# Tuning a nanobody against a nuclear transport factor 2 family protein

The surface this nanobody covers combines an exposed β-strand, neighbouring helices and a hydrophobic recess rich in aromatic side chains. It belongs to a nuclear transport factor 2 family protein from an unclassified Pelagibacterium. Nothing here was measured: every structure and every effect on binding is a model's prediction.

Target sequence: MKRAKSDFDAFFQSYVRAYNRSLGESVDVHGIRSHFSESFIAAGPGTVMTGDNDETFTETLQKGYAFYKSIGTRRMEVTSVEVTDIDEEHYLAKVGYQAQYEKDGEAIAIPFCVSYLLEERDGRLKVFGFVAGDEMELYRQHGLIER

Starting nanobody: QVQLQESGGGLVQAGGSLTLSCAVSGLTSDNYLIGWFRQAPGKEREFVAAIQSNGGRTYYTDSVKGRFTISRDNAKNTVFLQMNSLKPEDTAVYYCAAQEMFFGPFGVLRRFFDYWGQGTQVTVSS

This is the structural model for those sequences.
Amino acid sequence: MKRAKSDFDAFFQSYVRAYNRSLGESVDVHGIRSHFSESFIAAGPGTVMTGDNDETFTETLQKGYAFYKSIGTRRMEVTSVEVTDIDEEHYLAKVGYQAQYEKDGEAIAIPFCVSYLLEERDGRLKVFGFVAGDEMELYRQHGLIER
Amino acid sequence: QVQLQESGGGLVQAGGSLTLSCAVSGLTSDNYLIGWFRQAPGKEREFVAAIQSNGGRTYYTDSVKGRFTISRDNAKNTVFLQMNSLKPEDTAVYYCAAQEMFFGPFGVLRRFFDYWGQGTQVTVSS
């Protein structure tokens, strides 16, 4: 059965809220992990990896948010959600984001997109895969990390 | 903590072959890129080849494509660099190195190569 567009909007707003909470004192591990299936594929330029939604993912999340804080990340926003049905239980969502950073007293804004594979699981949406661009190159281009 | 130990270096004539080994311990996940760099006298250290610990995807610098092959054993505790058709310009100290990769909420993050072996000398004579 086809989901309403607003369900996808709410899903990604919930995900970004968990992200933004995690830029604080501690990572909202449960809030983030609740958006993922038991196993998933993560891909980017020249890279395909598998992940499991377990304690390894928790450790990975701790390291990832420490990195995001280290480069001055202040806030993430969803700017668009474009959904294509694959079948009754699977969806492709192309999501636009804008990330806000502060470095040396200057505000920096970086837009980017991520494509997600979503499944229906027990009445909930779950990410079972995603494809993103070269995030590290974006940070280099905007002076957030050294080359 | 991750520890890397190279072996298999030595002296070989041009056109010959050599296999380097890297014994790997202390991996905390399946999310490392493990590979080889080399440093010739008077030059900066350069990337040679790497293999993902998860899934086995491989990467090579252009100057070694078709001549070098990176692989790992089924126990995933040893990484090999098979070097064929060796040239004098392949002479260098070869270092095993590891780079942690991990998921960010919006992509795959690759950190710097943080873990290094002691190096093993490869000398290719004409």

Residues are numbered sequentially along each chain, not by an antibody scheme. Substitutions are always in the binder, and each mutant is compared with its parent, the best design so far.

## Asn54Asp and Leu109Phe

Asn54, in CDR2, hydrogen-bonds to target Thr50, while Leu109, in CDR3, rests against target Phe67, Tyr68 and Glu135. The mutant underperforms in silico. The model cannot place it reliably, so no contacts explain the loss.

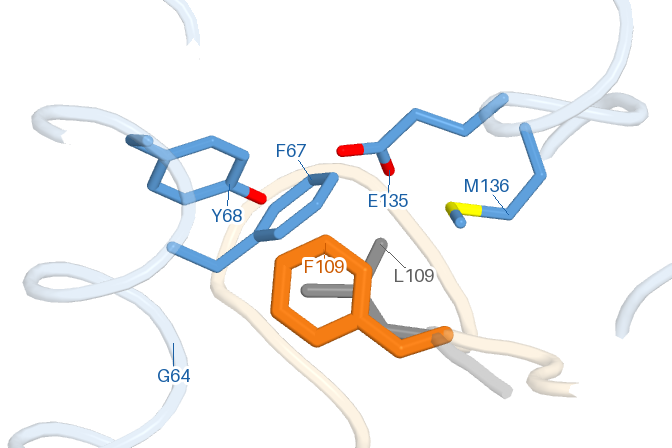
Leu109Phe near target Phe67, Tyr68 and Glu135, with the old side chain gray, the new one orange and target residues blue. The close-ups each come from a single predicted structure, whose polar contacts are dashed; the text goes by what most predictions agree on, which may be fewer bonds.

## Phe102Tyr and Pro105Gln

In CDR3, Phe102 lies along target Thr60, Lys63 and Gly64. Pro105 sits among target Tyr15, Tyr19, Tyr65 and Tyr68, its backbone hydrogen-bonded to Tyr15. Predicted binding is essentially unchanged, and the parent stays.

Gln105 hydrogen-bonds to target Tyr19, Tyr101 and Tyr139, but binder Arg57 and Arg110 lose their bonds to target Gly46 and Thr47. Gains and losses may cancel.

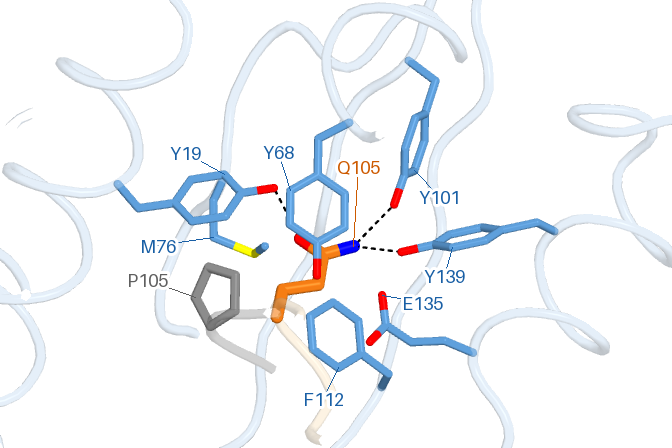
Pro105Gln among target Tyr19, Tyr68, Tyr101 and Tyr139.

## Phe103Ser and Pro105Phe

Phe103, in CDR3, occupies a hydrophobic patch that includes target Phe40, Ala42, Met49 and Phe57, while Pro105 meets the target's tyrosines. This pair is predicted to weaken binding. No dependable pose emerges, so lost hydrophobic burial and an altered loop shape are only possibilities.

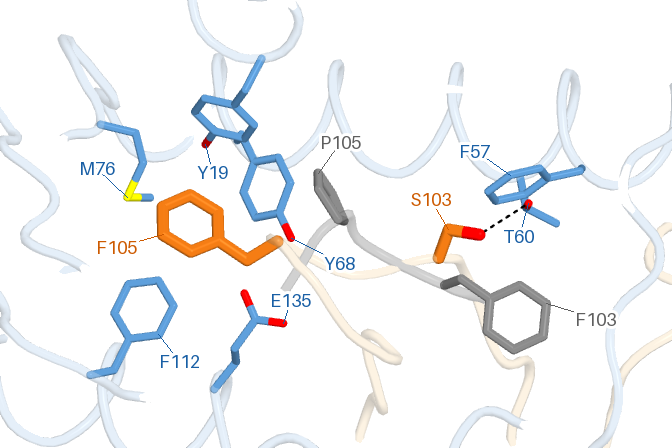
Pro105Phe and Phe103Ser with target Tyr19, Phe57 and Tyr68.

## Phe102Asp and Phe106Ala

Phe102 covers the target helix at Thr60 and Lys63, and Phe106 reaches from CDR3 to target Tyr19, Met76, Tyr97 and Phe112. The result is a poorer predicted binder. Its placement is uncertain, though removing both rings plausibly sacrifices buried nonpolar surface.

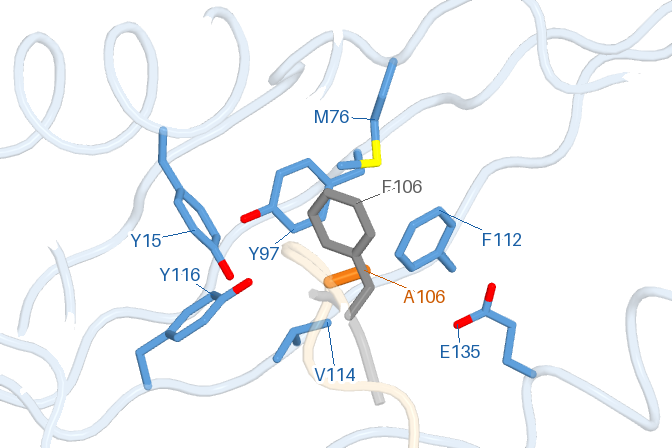
Phe106Ala beside target Met76, Tyr97 and Phe112.

## Ser29Asn, Val108Ile and Arg110Lys

Ser29, in CDR1, grazes target Thr56. In CDR3, Val108 contacts target Ala42 and Met49, and Arg110 hydrogen-bonds to target Thr47. The mutant far outperforms its parent in silico and becomes the new parent.

Asn29 now rests on target Thr56, Ile108 extends to target Ala43 and Thr47, and Lys110 keeps the Thr47 bond while adding one to the backbone of target Pro45. Binder Arg111 also gains contact with target Phe67. A closer fit along the strands probably helps, although no substitution can be credited individually.

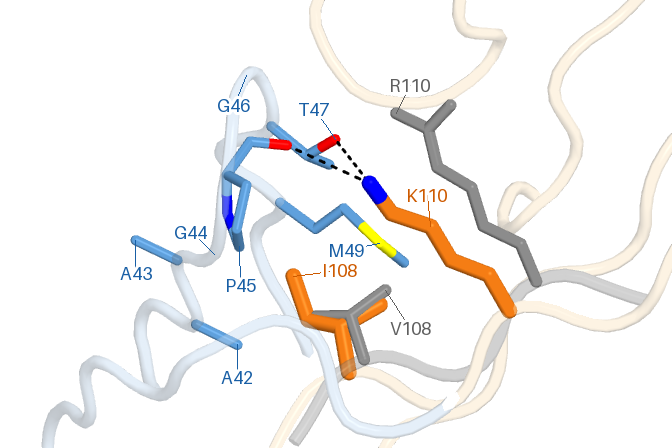
Val108Ile and Arg110Lys with target Ala42, Ala43, Pro45 and Thr47.

## Asn54Lys and Phe102Ser

Asn54 touches target Met49 and hydrogen-bonds to Thr50, while Phe102 leans on target Thr60 and Lys63. Binding is predicted to weaken sharply.

Lys54 still touches Thr50 but makes no hydrogen bonds to it, and Ser102 scarcely reaches Thr60. Binder Lys110 also loses its bond to target Pro45. The hold on both strand and helix appears to loosen.

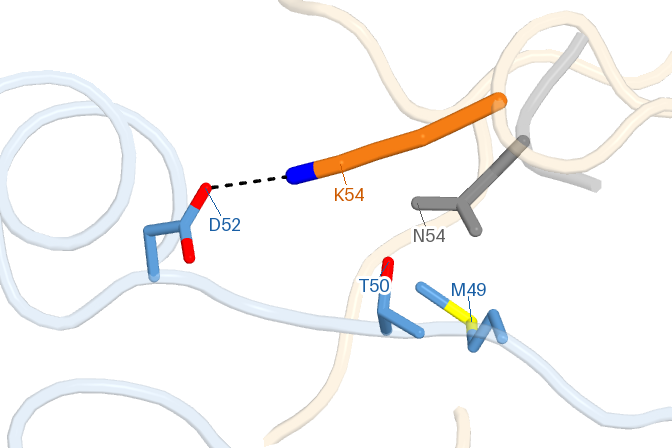
Asn54Lys near target Met49, Thr50 and Asp52.

## Gln52Gly and Phe112Asp

Gln52, in CDR2, hydrogen-bonds to the backbone of target Val48. The binder's Phe112, in CDR3, only brushes target Met136, Arg140 and Ile145. In silico, this mutant underperforms.

Neither replacement holds a steady contact. Glycine has no side chain to make the Val48 bond, a likely cost, though the aspartate may contribute.

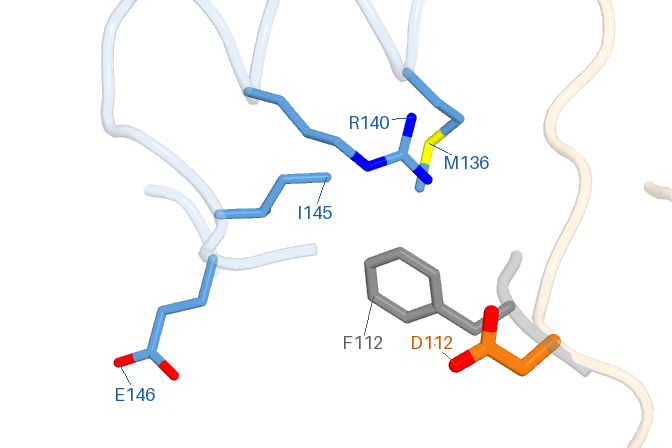
Binder Phe112Asp near target Met136, Arg140 and Ile145.

## Leu109Ser and Phe112Trp

Leu109 lies against target Phe67, Tyr68 and Glu135, while binder Phe112 skims the target around Met136. Together the substitutions give a poorer predicted binder.

Ser109 hydrogen-bonds to Glu135 but leaves both aromatic rings, and Trp112 merely grazes target Arg147. The new polar bond apparently does not repay the lost hydrophobic packing.

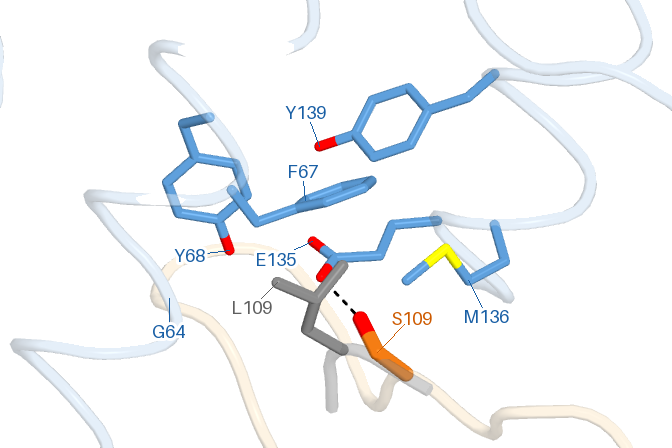
Leu109Ser with target Phe67, Tyr68, Glu135 and Met136.

## Phe103Leu and Phe106Leu

Phe103 spans target Phe40, Ala42, Met49 through Gly51, and Phe57. Phe106 nestles among target Tyr15, Tyr19, Met76, Tyr97 and Phe112. The model predicts weaker binding.

Leu103 touches only target Phe40 and Thr60, and Leu106 no longer reaches Tyr15 or Tyr19. Both remain hydrophobic, so the likely problem is size or shape.

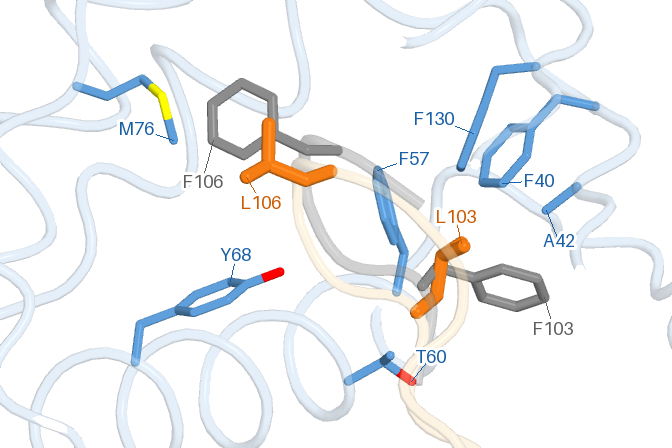
Phe106Leu and Phe103Leu with target Phe40, Thr60 and Met76.

## Phe103Tyr and Gly104Ser

Phe103 sits in the patch around target Phe40, and its CDR3 neighbour Gly104 lightly touches target Tyr68 and Phe130. The mutant roughly matches the parent in silico and is not kept.

Tyr103 preserves much of the ring's packing, though it leaves target Ala42 and Thr50. Ser104 hydrogen-bonds to target Tyr68 and Glu135, perhaps gaining little over the bonds these groups would make with water.

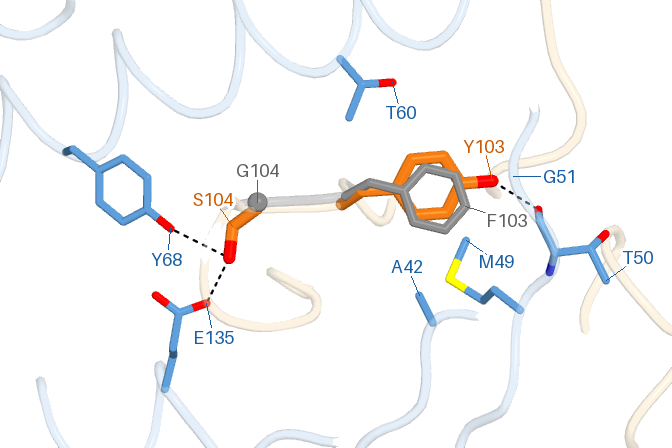
Phe103Tyr and Gly104Ser with target Met49, Tyr68 and Glu135.

## Tyr59Asn and Leu109Glu

Tyr59, in CDR2, hydrogen-bonds to the backbone of target Gly46, and Leu109 covers target Phe67, Tyr68 and Glu135. Predicted binding weakens.

Asn59 retains the backbone bond. Glu109 hydrogen-bonds to Tyr68 but loses Phe67 and brings its negative charge close to Glu135, making repulsion and lost packing the likelier causes.

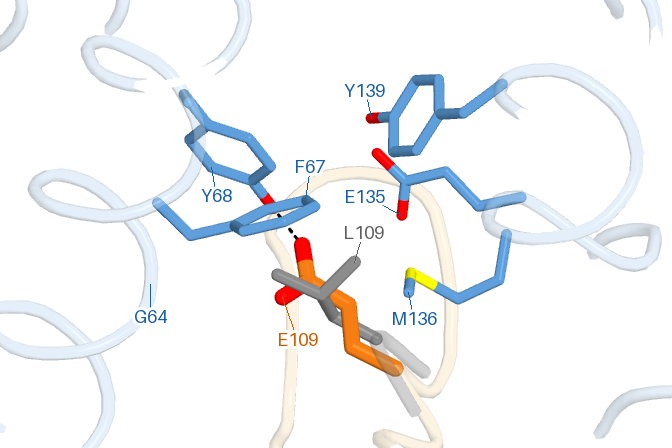
Leu109Glu beside target Phe67, Tyr68 and Glu135.

## Phe102Asp, Leu109Pro and Lys110Gln

Phe102 and Leu109 contact the target helix bearing Lys63 and Phe67, while Lys110 hydrogen-bonds to target Pro45 and Thr47. This is a far poorer predicted binder. Without a reliable pose the cause stays open, although proline removes a backbone NH and could distort CDR3.

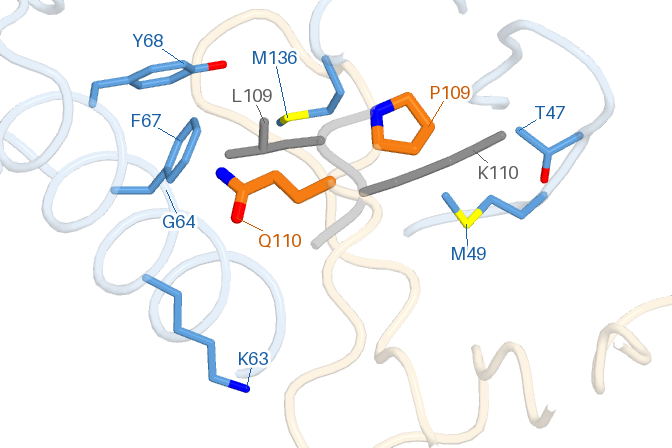
Leu109Pro and Lys110Gln with target Thr47, Phe67 and Tyr68.

## Asn29Lys and Arg57Gln

Asn29 rests on target Thr56, and Arg57, in CDR2, only skims target Gly46, Thr47 and Val48. The mutant underperforms by a wide margin in silico. The model settles on no clear arrangement, and the parent's modest contacts here do not explain so large a loss.

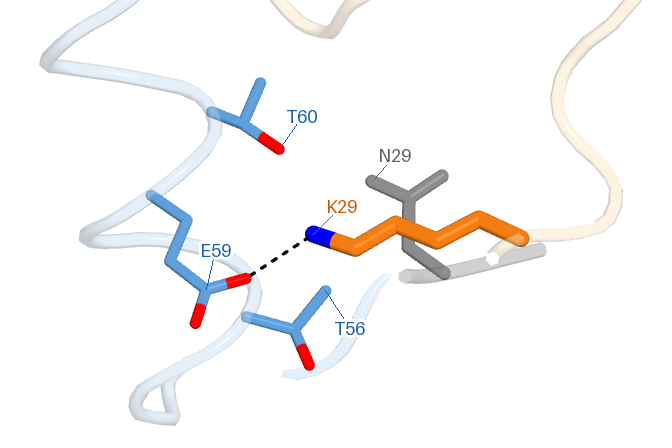
Asn29Lys near target Thr56, Glu59 and Thr60.

## Phe103Asn and Ile108His

Phe103 and Ile108 both press against target Ala42 and Met49, with Phe103 also reaching target Phe40 and Phe57. The substitutions are predicted to weaken binding greatly. The complex is too uncertain to read contacts from, but polar side chains probably suit this nonpolar face poorly.

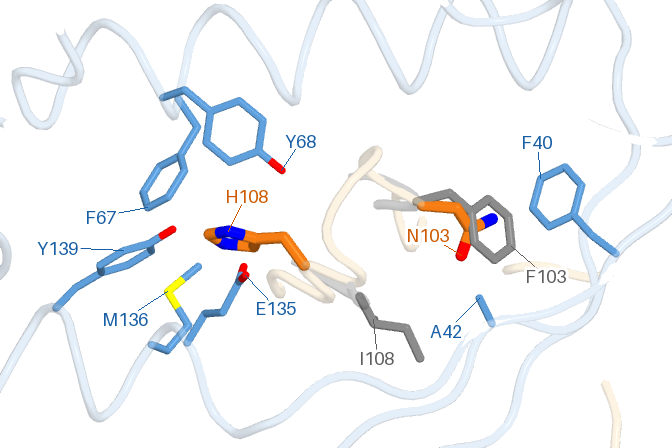
Phe103Asn and Ile108His with target Phe40, Ala42, Tyr68 and Glu135.

## Phe102Leu and Phe103Leu

Phe102 lies on target Thr60 and Lys63, and Phe103 in the patch around target Phe40 and Met49. Predicted binding stays about level, so the parent remains.

Leu102 keeps the helix contacts, and Leu103 touches target Phe40, Met49 and Phe57. Neither position seems to require a ring. That points toward Phe106Leu as the liability when it accompanies Phe103Leu, without proving it.

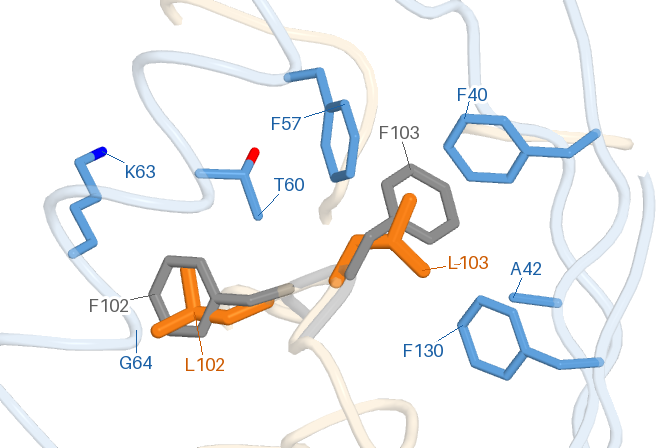
Phe103Leu and Phe102Leu with target Phe40, Phe57, Thr60 and Lys63.

## Phe102Leu and Phe103Ile

Again Phe102 starts on target Thr60 and Lys63, and Phe103 around target Phe40 and Met49. The mutant is a better predicted binder, and both substitutions carry forward.

Leu102 holds the same helix contacts, while Ile103 meets target Phe40, Ala42, Met49 and Phe130. Only position 103 differs from the preceding mutant, so isoleucine accounts for the advantage over it. Branching nearer the backbone may fit these strands better. Binder Arg111, meanwhile, loses touch with target Phe67.

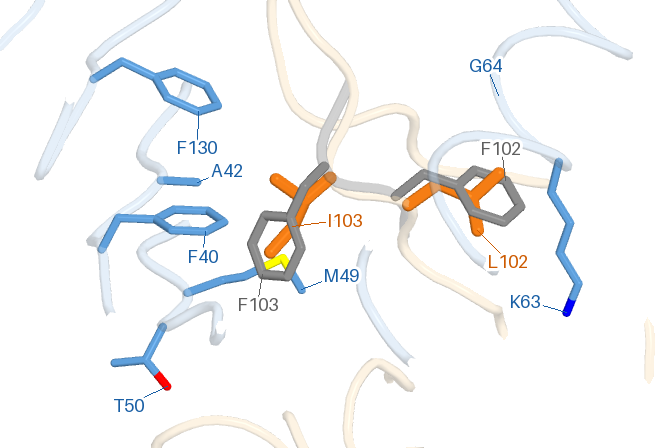
Phe103Ile and Phe102Leu with target Phe40, Ala42, Lys63 and Phe130.

## Glu100Met and Met101Asn

In CDR3, Glu100 forms a salt bridge with target Lys63, and Met101 lies across target Thr47 and Met49. Much weaker binding is predicted. No trustworthy pose results; losing the charge pair, the nonpolar packing or both could be responsible.

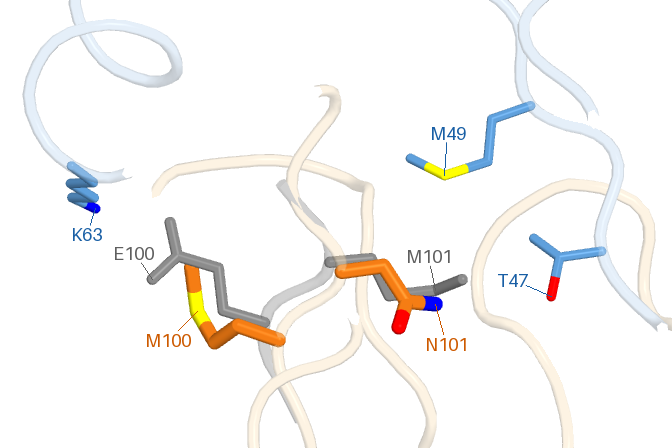
Met101Asn and Glu100Met with target Thr47, Met49 and Lys63.

## Gly104Thr and Arg111Met

Gly104 makes glancing contact with target Tyr68 and Phe130, and Arg111, also in CDR3, has no stable partner on the target. In silico the mutant far outperforms the parent, which it replaces.

Thr104 packs against and hydrogen-bonds to target Tyr68, and Met111 settles on target Phe67. Binder Arg57 regains its bond to target Gly46, while binder Pro105 trades target Tyr19 and Tyr68 for Phe36. Better coverage of the helix's aromatic pair is a plausible reason, but neither substitution is tested alone. Ser104 also bonds to Tyr68 in a mutant with no predicted gain, so that bond may be insufficient by itself.

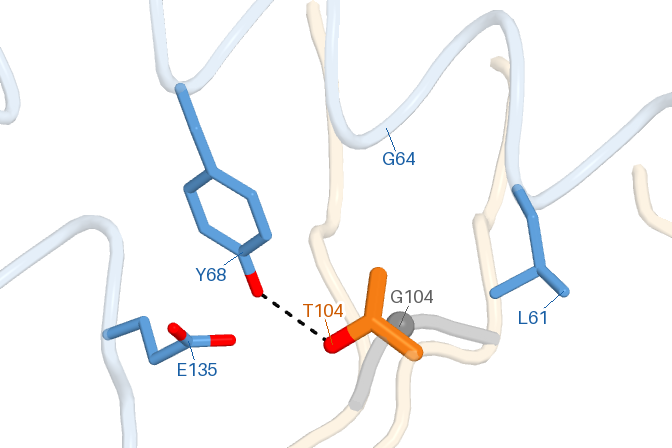
Gly104Thr near target Leu61, Gly64, Tyr68 and Glu135.

## What this target wants from a binder

The best design overall carries Ser29Asn, Phe102Leu, Phe103Ile, Gly104Thr, Val108Ile, Arg110Lys and Arg111Met. It is a far better predicted binder than the starting nanobody, with a confidently modelled interface.

Final sequence: QVQLQESGGGLVQAGGSLTLSCAVSGLTNDNYLIGWFRQAPGKEREFVAAIQSNGGRTYYTDSVKGRFTISRDNAKNTVFLQMNSLKPEDTAVYYCAAQEMLITPFGILKMFFDYWGQGTQVTVSS

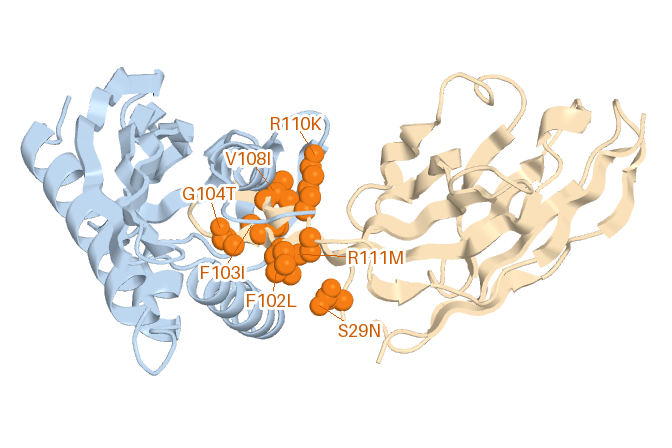
The final complex, with the target pale blue, the binder pale orange and side chains that differ from the start as orange spheres.

The predictions favor a largely hydrophobic CDR3 whose side chains match the local shape. That means isoleucines at binder positions 103 and 108 against the target's strands, phenylalanine at 106 in the aromatic recess, and leucine or a ring at 102. Binder Thr104, Leu109 and Met111 together cover target Phe67 and Tyr68.

Around this core they favor specific polar partners. Binder Gln52, Asn54, Arg57, Tyr59 and Lys110 hydrogen-bond to the target backbone from Pro45 to Thr50, and binder Glu100 pairs with target Lys63.

Because the substitutions come in combinations, single-position advice is tentative. The predictions argue against small polar residues at 102 or 103, shrinking Phe106, placing a charge at 54, and replacing Leu109, notably with an acid beside target Glu135. They give little support to trading hydrophobic packing for an extra hydrogen bond.